Q: The target is a bacterial response regulatory domain-containing protein.

Target sequence: MEKGYILVAEDDPVLREVYVKKFSIAGYKIHTANNGEETLTAIEQETPDLLLLDINMPVMDGFSVLEKFPKEERTFPIILLTNFGDDKNRARGEELGADDYFIKSQMTMRKLLEMVDDLMKARRYWNK

Starting minibinder: QRFSEEELEYIVRARFRRYRPEEGDAFDVALMIAEEFRNPDGGFGPLDEEEYRALYAILFRVIEEELEDEQ

Co-folded model of the target and the binder:
Amino acid sequence: MEKGYILVAEDDPVLREVYVKKFSIAGYKIHTANNGEETLTAIEQETPDLLLLDINMPVMDGFSVLEKFPKEERTFPIILLTNFGDDKNRARGEELGADDYFIKSQMTMRKLLEMVDDLMKARRYWNK
Amino acid sequence: QRFSEEELEYIVRARFRRYRPEEGDAFDVALMIAEEFRNPDGGFGPLDEEEYRALYAILFRVIEEELEDEQ
């Protein structure tokens, strides 16, 4: 209710459930999408307050989803979920307008929760 | 099938016992295990569907136990 609605786009059922449980315990409303096309459909059905977007998804990858929601045209922040801090992937995500990055091998779930909390507070402050 | 349920549970619980709490929580351990089993070069190889369902059940059972233990 008060904390907001997070959409999690992740094709692996274990990884998806990790995010769902962590953020549900933190008090967020969570919906999931298993691939890029489901992500687009979910956004159309109900605009999320924040999107957690895995890059490596079947059918339509995370960069392709990000391309469809330019930063200037969307009302919600996007955090890209990635396995590596590759400079090319970071640069591409930044170029396409990602708001932040979570590097699974280098960052904790506590840090991800902090990033989400911060972006959700900033979003409300800017009224969009 | 390369892993029995008992073997998967042993691996999962061994990883939770080795994990240092100051580096994260039970969800971080689960993320690491899932990535390890997804990686073809991770030493375990990809699990078949039945094995992955067993892994899912074991992981989230162990997570519930860890949350109760306040590690």
């Amino acid at each position: 209710m008060e904390k907001g609605y997070i959409l999690v786009a992740e094709d692996d059922p274990v990884l998806r459930e990790v995010y769902v449980k962590k953020f549900s315990i933190a008090g967020y409303k969570i919906h999931t999408a298993n691939n890029g096309e489901e992500t687009l459909t979910a956004i159309e059905q109900e605009t999320p307050d924040l999107l957690l977007l895995d890059i490596n998804m079947p059918v339509m990858d995370g960069f392709s989803v990000l391309e469809k929601f330019p930063k200037e045209e969307r009302t919600f922040p996007i955090i890209l979920l990635t396995n590596f801090g590759d400079d090319k992937n970071r640069a591409r995500g930044e170029e396409l307008g990602a708001d932040d990055y979570f590097i699974k091998s280098q960052m904790t779930m506590r840090k991800l929760l902090e990033m989400v909390d911060d972006l959700m507070k900033a979003r409300r402050y800017w009224n969009k | 099938q390369r892993f029995s349920e008992e073997e998967l549970e042993y691996i999962v619980r061994a990883r939770f016992r080795r994990y240092r709490p100051e580096e994260g929580d039970a969800f971080d351990v689960a993320l690491m295990i899932a990535e390890e089993f997804r990686n073809p070069d991770g030493g375990f190889g990809p699990l078949d569907e039945e094995e992955y369902r067993a892994l899912y059940a074991i992981l989230f059972r162990v997570i519930e136990e860890e949350l109760e233990d306040e590690q």

A: All structures and binding outcomes here are computed predictions, not measurements.

Q: Should the binder substitutions E64→M and L67→K make it bind worse than the starting design?

A: Yes, it is predicted to bind far worse, with no reliable placement on the target. In helix 3, E64 forms a salt bridge with target K21, while L67 grazes I25. Removing that acid and adding a positive charge nearby may disfavor the approach to K21.

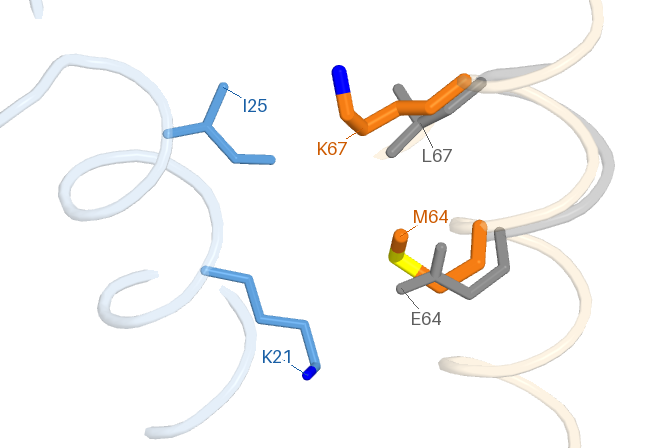
E64→M and L67→K near target K21 and I25, with old side chains gray, new ones orange and target residues blue. In every panel, a dashed line is a polar contact in that particular model; only those that persist from model to model count as bonds in the text.

Q: Is binding preserved with G24→L, D28→H and E64→Q?

A: No, predicted binding drops sharply, and the pose is uncertain. The binder's loop residue G24 lies beside target T108, and D28 in helix 2 hydrogen-bonds to the backbone of target M109. Neutral glutamine also cannot keep E64's salt bridge. Any of these could matter.

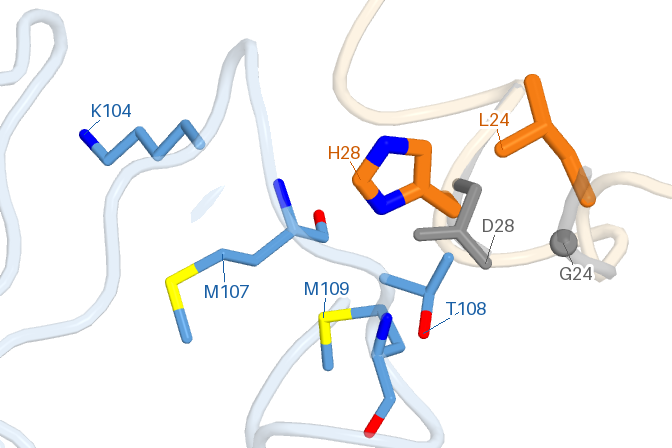
D28→H and G24→L, laid onto the earlier pose, near target M107, T108 and M109.

Q: Are E35→L and P46→G tolerated without loss of affinity?

A: Yes, and predicted affinity improves, making this the current lead. In helix 2, L35 trades a salt bridge with target K104 for contact with N83, K104 and S105, plausibly covering the lysine's hydrocarbon stem. Binder L59 gains target V14, though some other contacts lapse. Loop position 46 stays off the interface, but its contribution cannot be separated.

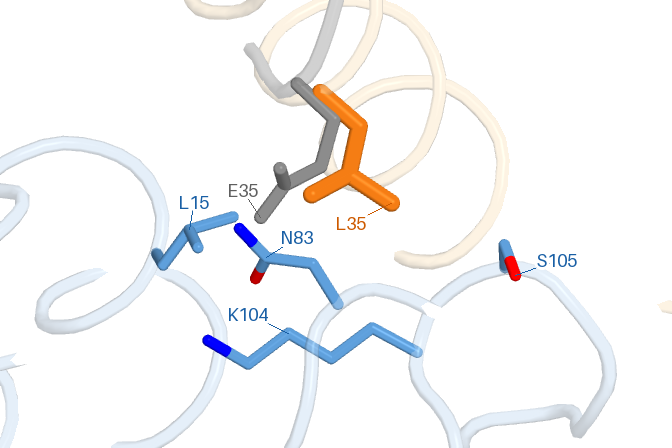
E35→L beside target N83, K104 and S105.

Q: Is the candidate with M32→L, L35→Y and F60→V an improvement over the current lead?

A: No, it is a large predicted step backward, without a dependable pose. F60 in helix 3 spans target V14, E17, V18 and K21, probably too much surface for valine. Tyrosine may also crowd the L35 site, while M32 only brushes the target.

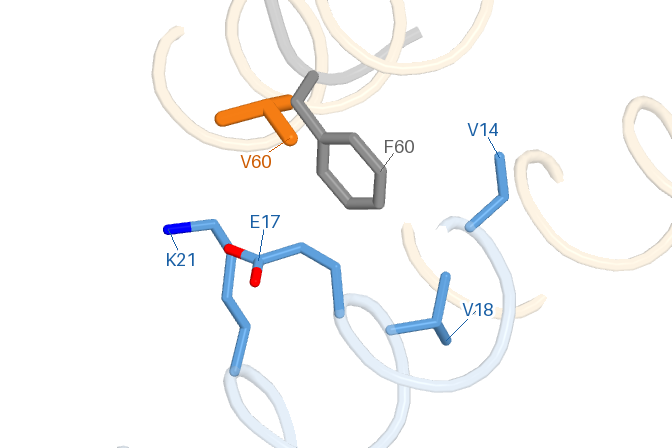
F60→V against target V14, E17, V18 and K21.

Q: Is the A30→I, F60→T candidate a poorer binder?

A: Yes, much poorer in the prediction. Small, polar T60 keeps only a faint touch on target E17. Binder I30 in helix 2 reaches target V18, and I63 meets K21, but these apparently cannot replace the ring.

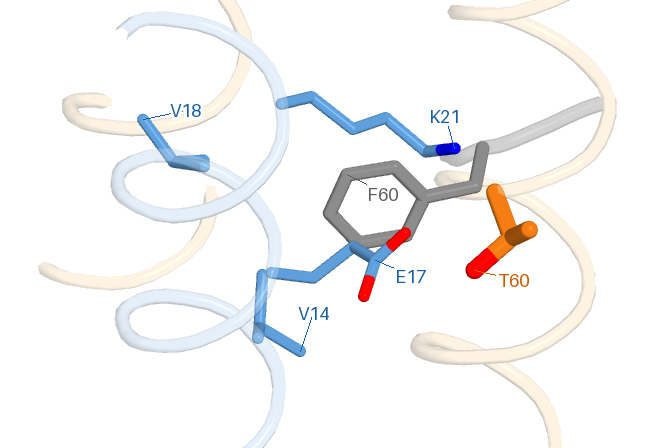
F60→T facing target V14, E17, V18 and K21.

Q: Could R38→E, Y52→K and Y56→Q weaken the interaction?

A: Yes, they are expected to weaken it. Position 38 in helix 2 swaps a salt bridge with target D12 for likely repulsion from E10 and D12. In helix 3, position 52 loses its hydrogen bond to D12, and neither replacement for tyrosine reaches target V14. Charge and coverage both suffer, despite a few new contacts elsewhere.

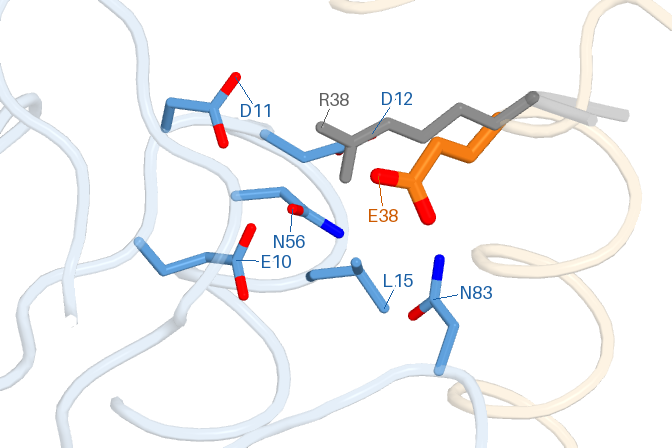
R38→E near target E10 and D12.

Q: Should Y52→S with F60→K bind worse than the current lead?

A: Yes, far worse by prediction, and no convincing complex emerges. Serine is probably too short to cover target D12, P13 and V14 as Y52 does. Lysine at 60 would bring charge toward the target's valines and K21.

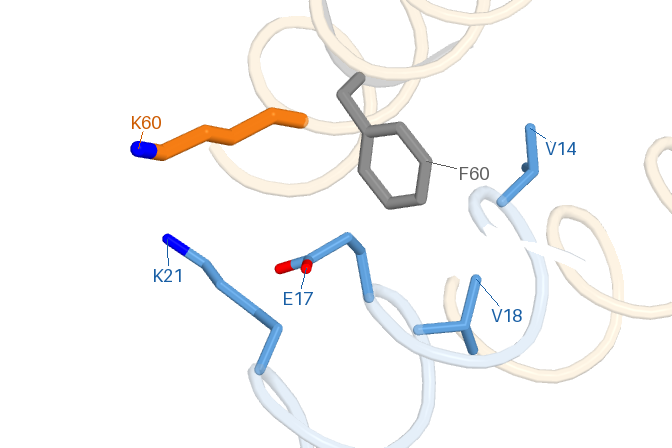
F60→K near target V14, V18 and K21.

Q: Is binding preserved with D25→H, L35→D and F60→M?

A: No, modelled binding is greatly reduced and the placement unresolved. The binder's loop gives up D25's salt bridge with target K22, and aspartate removes L35's nonpolar surface. Methionine is hydrophobic but lacks F60's flat face, though its individual effect is unknown.

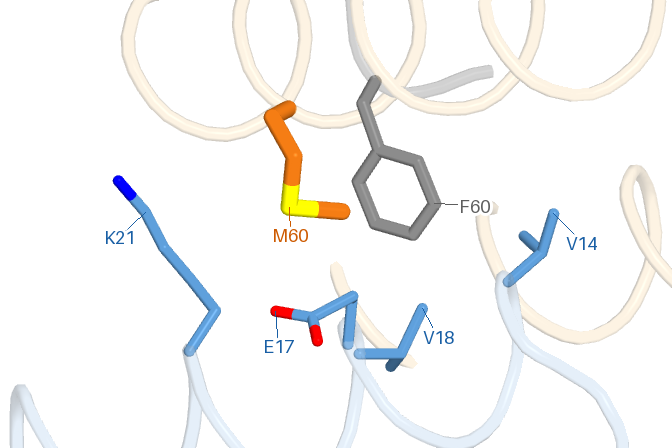
F60→M beside target V14, E17, V18 and K21.

Q: Are D25→Y and Y52→W tolerated?

A: No, much of the predicted affinity is lost, along with any trustworthy pose. The salt bridge to target K22 is again removed. Tryptophan stays aromatic, but is bulkier and lacks the hydroxyl that Y52 presumably offers target D12.

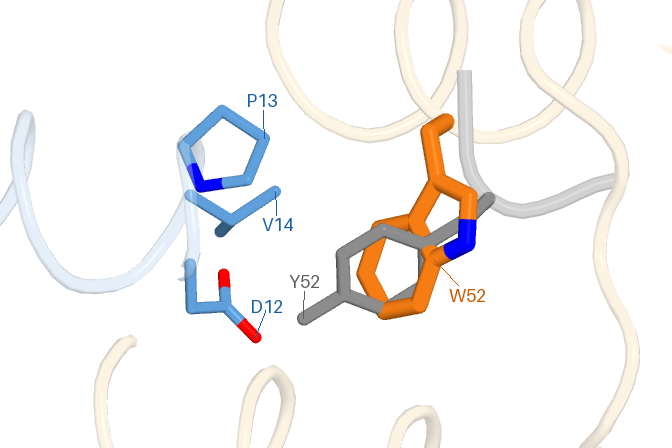
Y52→W near target D12, P13 and V14.

Q: Do L31→R and L35→F improve on the current lead?

A: No, they are predicted to be on par, so the lead stays. In helix 2, L31 rests against target L15 and K104. Arginine reaches L15, V18 and M109 and hydrogen-bonds to the backbone of K104 and M107. F35 keeps target K104 and gains L15 but loses N83 and S105, so gains and losses may cancel.

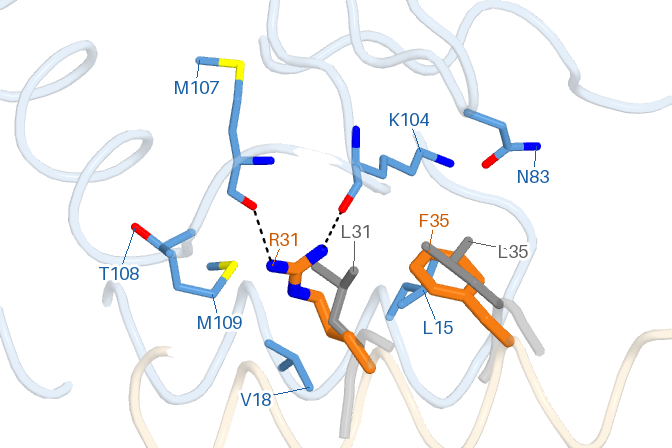
L31→R and L35→F among target L15, K104, M107 and M109.

Q: Does R18→E with L31→V give a poorer binder?

A: No, a better one is predicted, and it becomes the current lead. V31 keeps target L15 and K104 and adds M109, suggesting a compact side chain fits well. Binder position 18, in helix 1, has no lasting contact either way. Its charge reversal might suit this lysine-rich surface, so neither substitution gets sole credit.

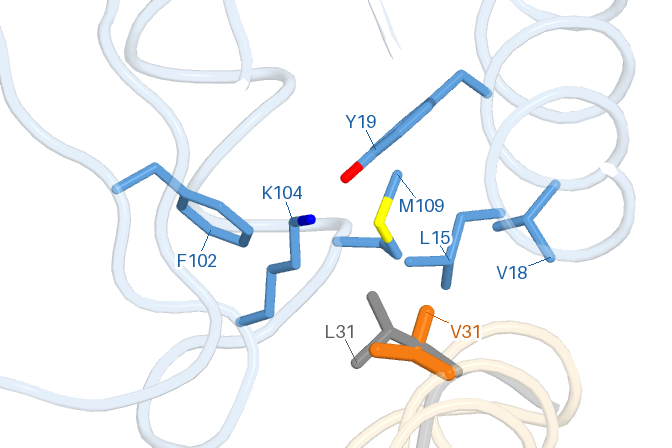
L31→V beside target L15, K104 and M109.

Q: Could F27→H and F60→I weaken the interaction?

A: Yes, a large weakening is expected. F27 in helix 2 covers target V18, K21, K22 and I25, whereas histidine keeps only V18 and K22. I60 loses both target valines, and Y56 loses its hydrogen bond to target E17. Binder E64 regains its salt bridge to K21, apparently without compensating.

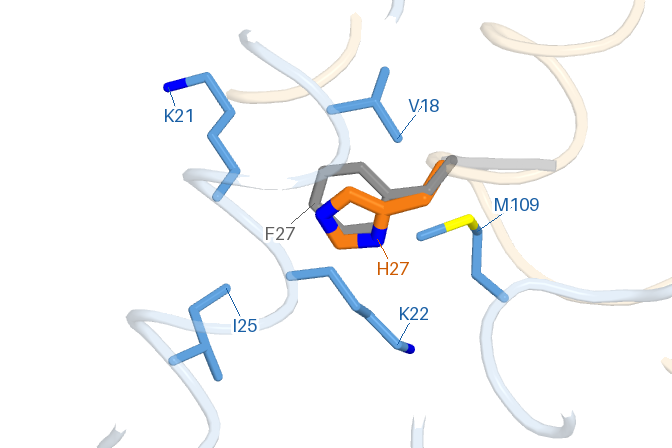
F27→H facing target V18, K21, K22 and I25.

Q: Should E23→A with F27→Y bind worse?

A: No, predicted binding is about the same, and the lead is unchanged. Tyrosine retains target V18, K21 and K22, though not I25, suggesting that a six-membered ring serves here. Loop residue E23 had only glancing contact with target T108 to lose.

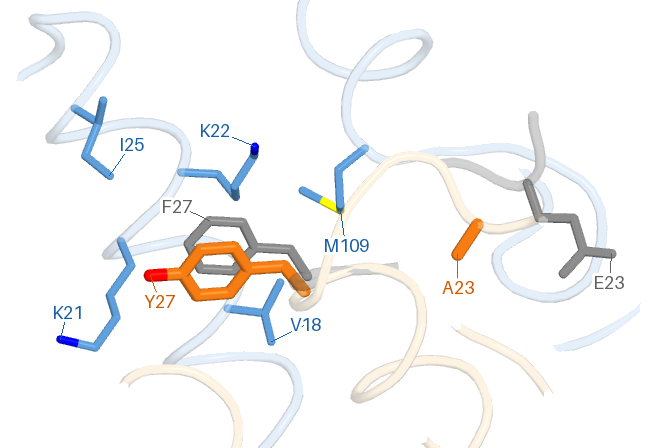
F27→Y and E23→A, with target V18, K21, K22 and I25.

Q: Is binding preserved with D25→E and L35→F?

A: No, it falls steeply in the prediction, leaving no credible pose. Glutamate keeps the charge, but its extra length may spoil the pairing with target K22. F35 was tolerated alongside R31, yet may fit the site by target K104 differently alongside V31, so the cause stays open.

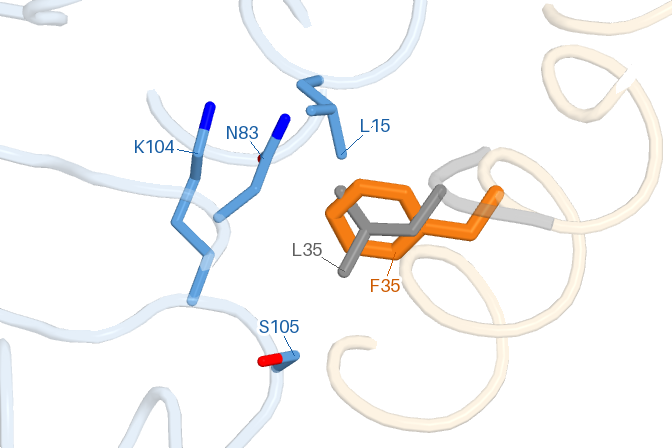
L35→F near target N83, K104 and S105.

Q: Are G24→N and F27→I tolerated?

A: No, computed affinity falls heavily and the binder's position is uncertain. Branched isoleucine may not reproduce the ring's reach from target V18 to I25. Replacing glycine could also strain the binder's loop near target T108.

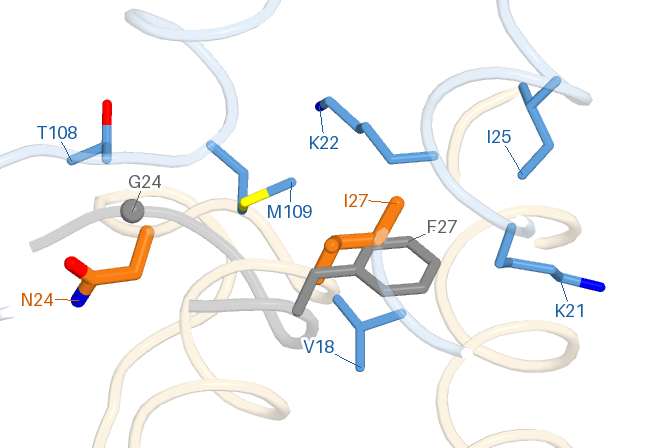
F27→I and G24→N near target V18, K22, I25 and T108.

Q: Is A30→V with F60→A an improvement?

A: No, it is predicted to be a major setback. V30 makes firmer contact with target V18, but A60 loses all sustained contact, probably leaving the patch around target V14 and V18 poorly covered.

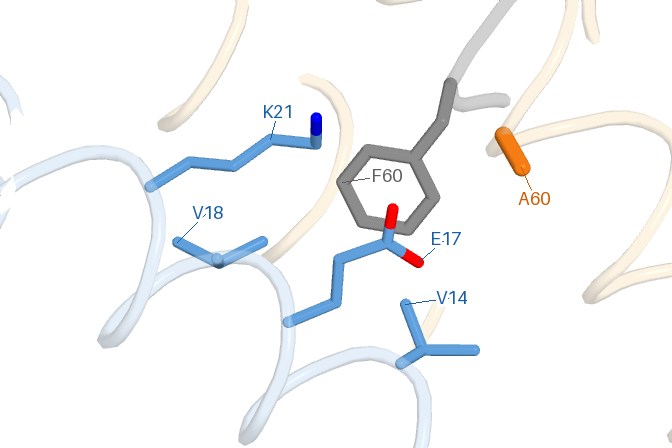
F60→A opposite target V14, E17, V18 and K21.

Q: Is the candidate with R38→K, G42→S and L59→V a poorer binder?

A: No, it is predicted to bind better and becomes the lead. The contacts do not explain why. K38 touches target D12 without the former salt bridge and sits near the like-charged K104. V59 in helix 3 loses target V14, and loop position 42 stays clear of the target.

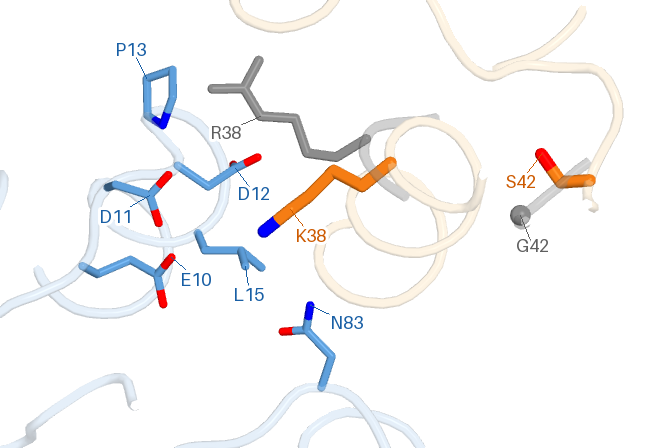
R38→K and G42→S, with target E10, D12 and L15.

Q: Which design is best overall?

A: That last candidate, predicted to bind far better than the start, with a confidently modelled interface. It carries R18→E, L31→V, E35→L, R38→K, G42→S, P46→G and L59→V.

Final sequence: QRFSEEELEYIVRARFREYRPEEGDAFDVAVMIALEFKNPDSGFGGLDEEEYRALYAIVFRVIEEELEDEQ

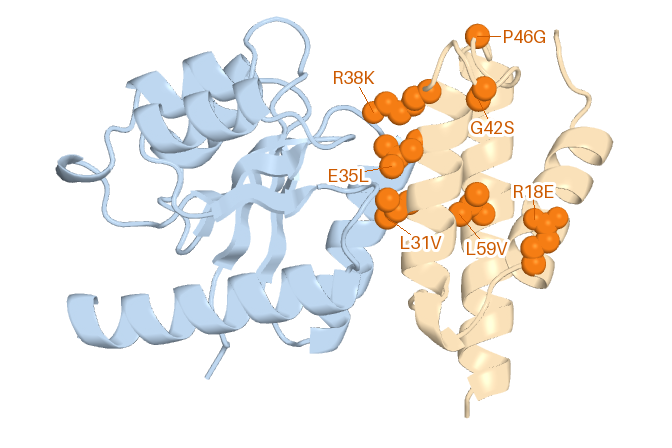
The final complex, with the target pale blue, the binder pale orange and changed side chains as orange spheres.

Q: What does this target want from a binder?

A: The predictions favor aromatic coverage of the target helix running from P13 to I25: phenylalanine at binder position 60, phenylalanine or tyrosine at 27, and tyrosines at 52 and 56 that hydrogen-bond to target D12 and E17. Nonpolar V31, A34 and L35 cover the region around target L15 and K104. At the edges, they favor D25 paired with target K22, D28 against the M109 backbone, and a positive residue at 38 near D12.

They disfavor an acid at 38, shrinking the aromatics, and replacing F60 or D25, since every candidate that replaced either fares far worse. Because substitutions always come in groups, these preferences remain inferences.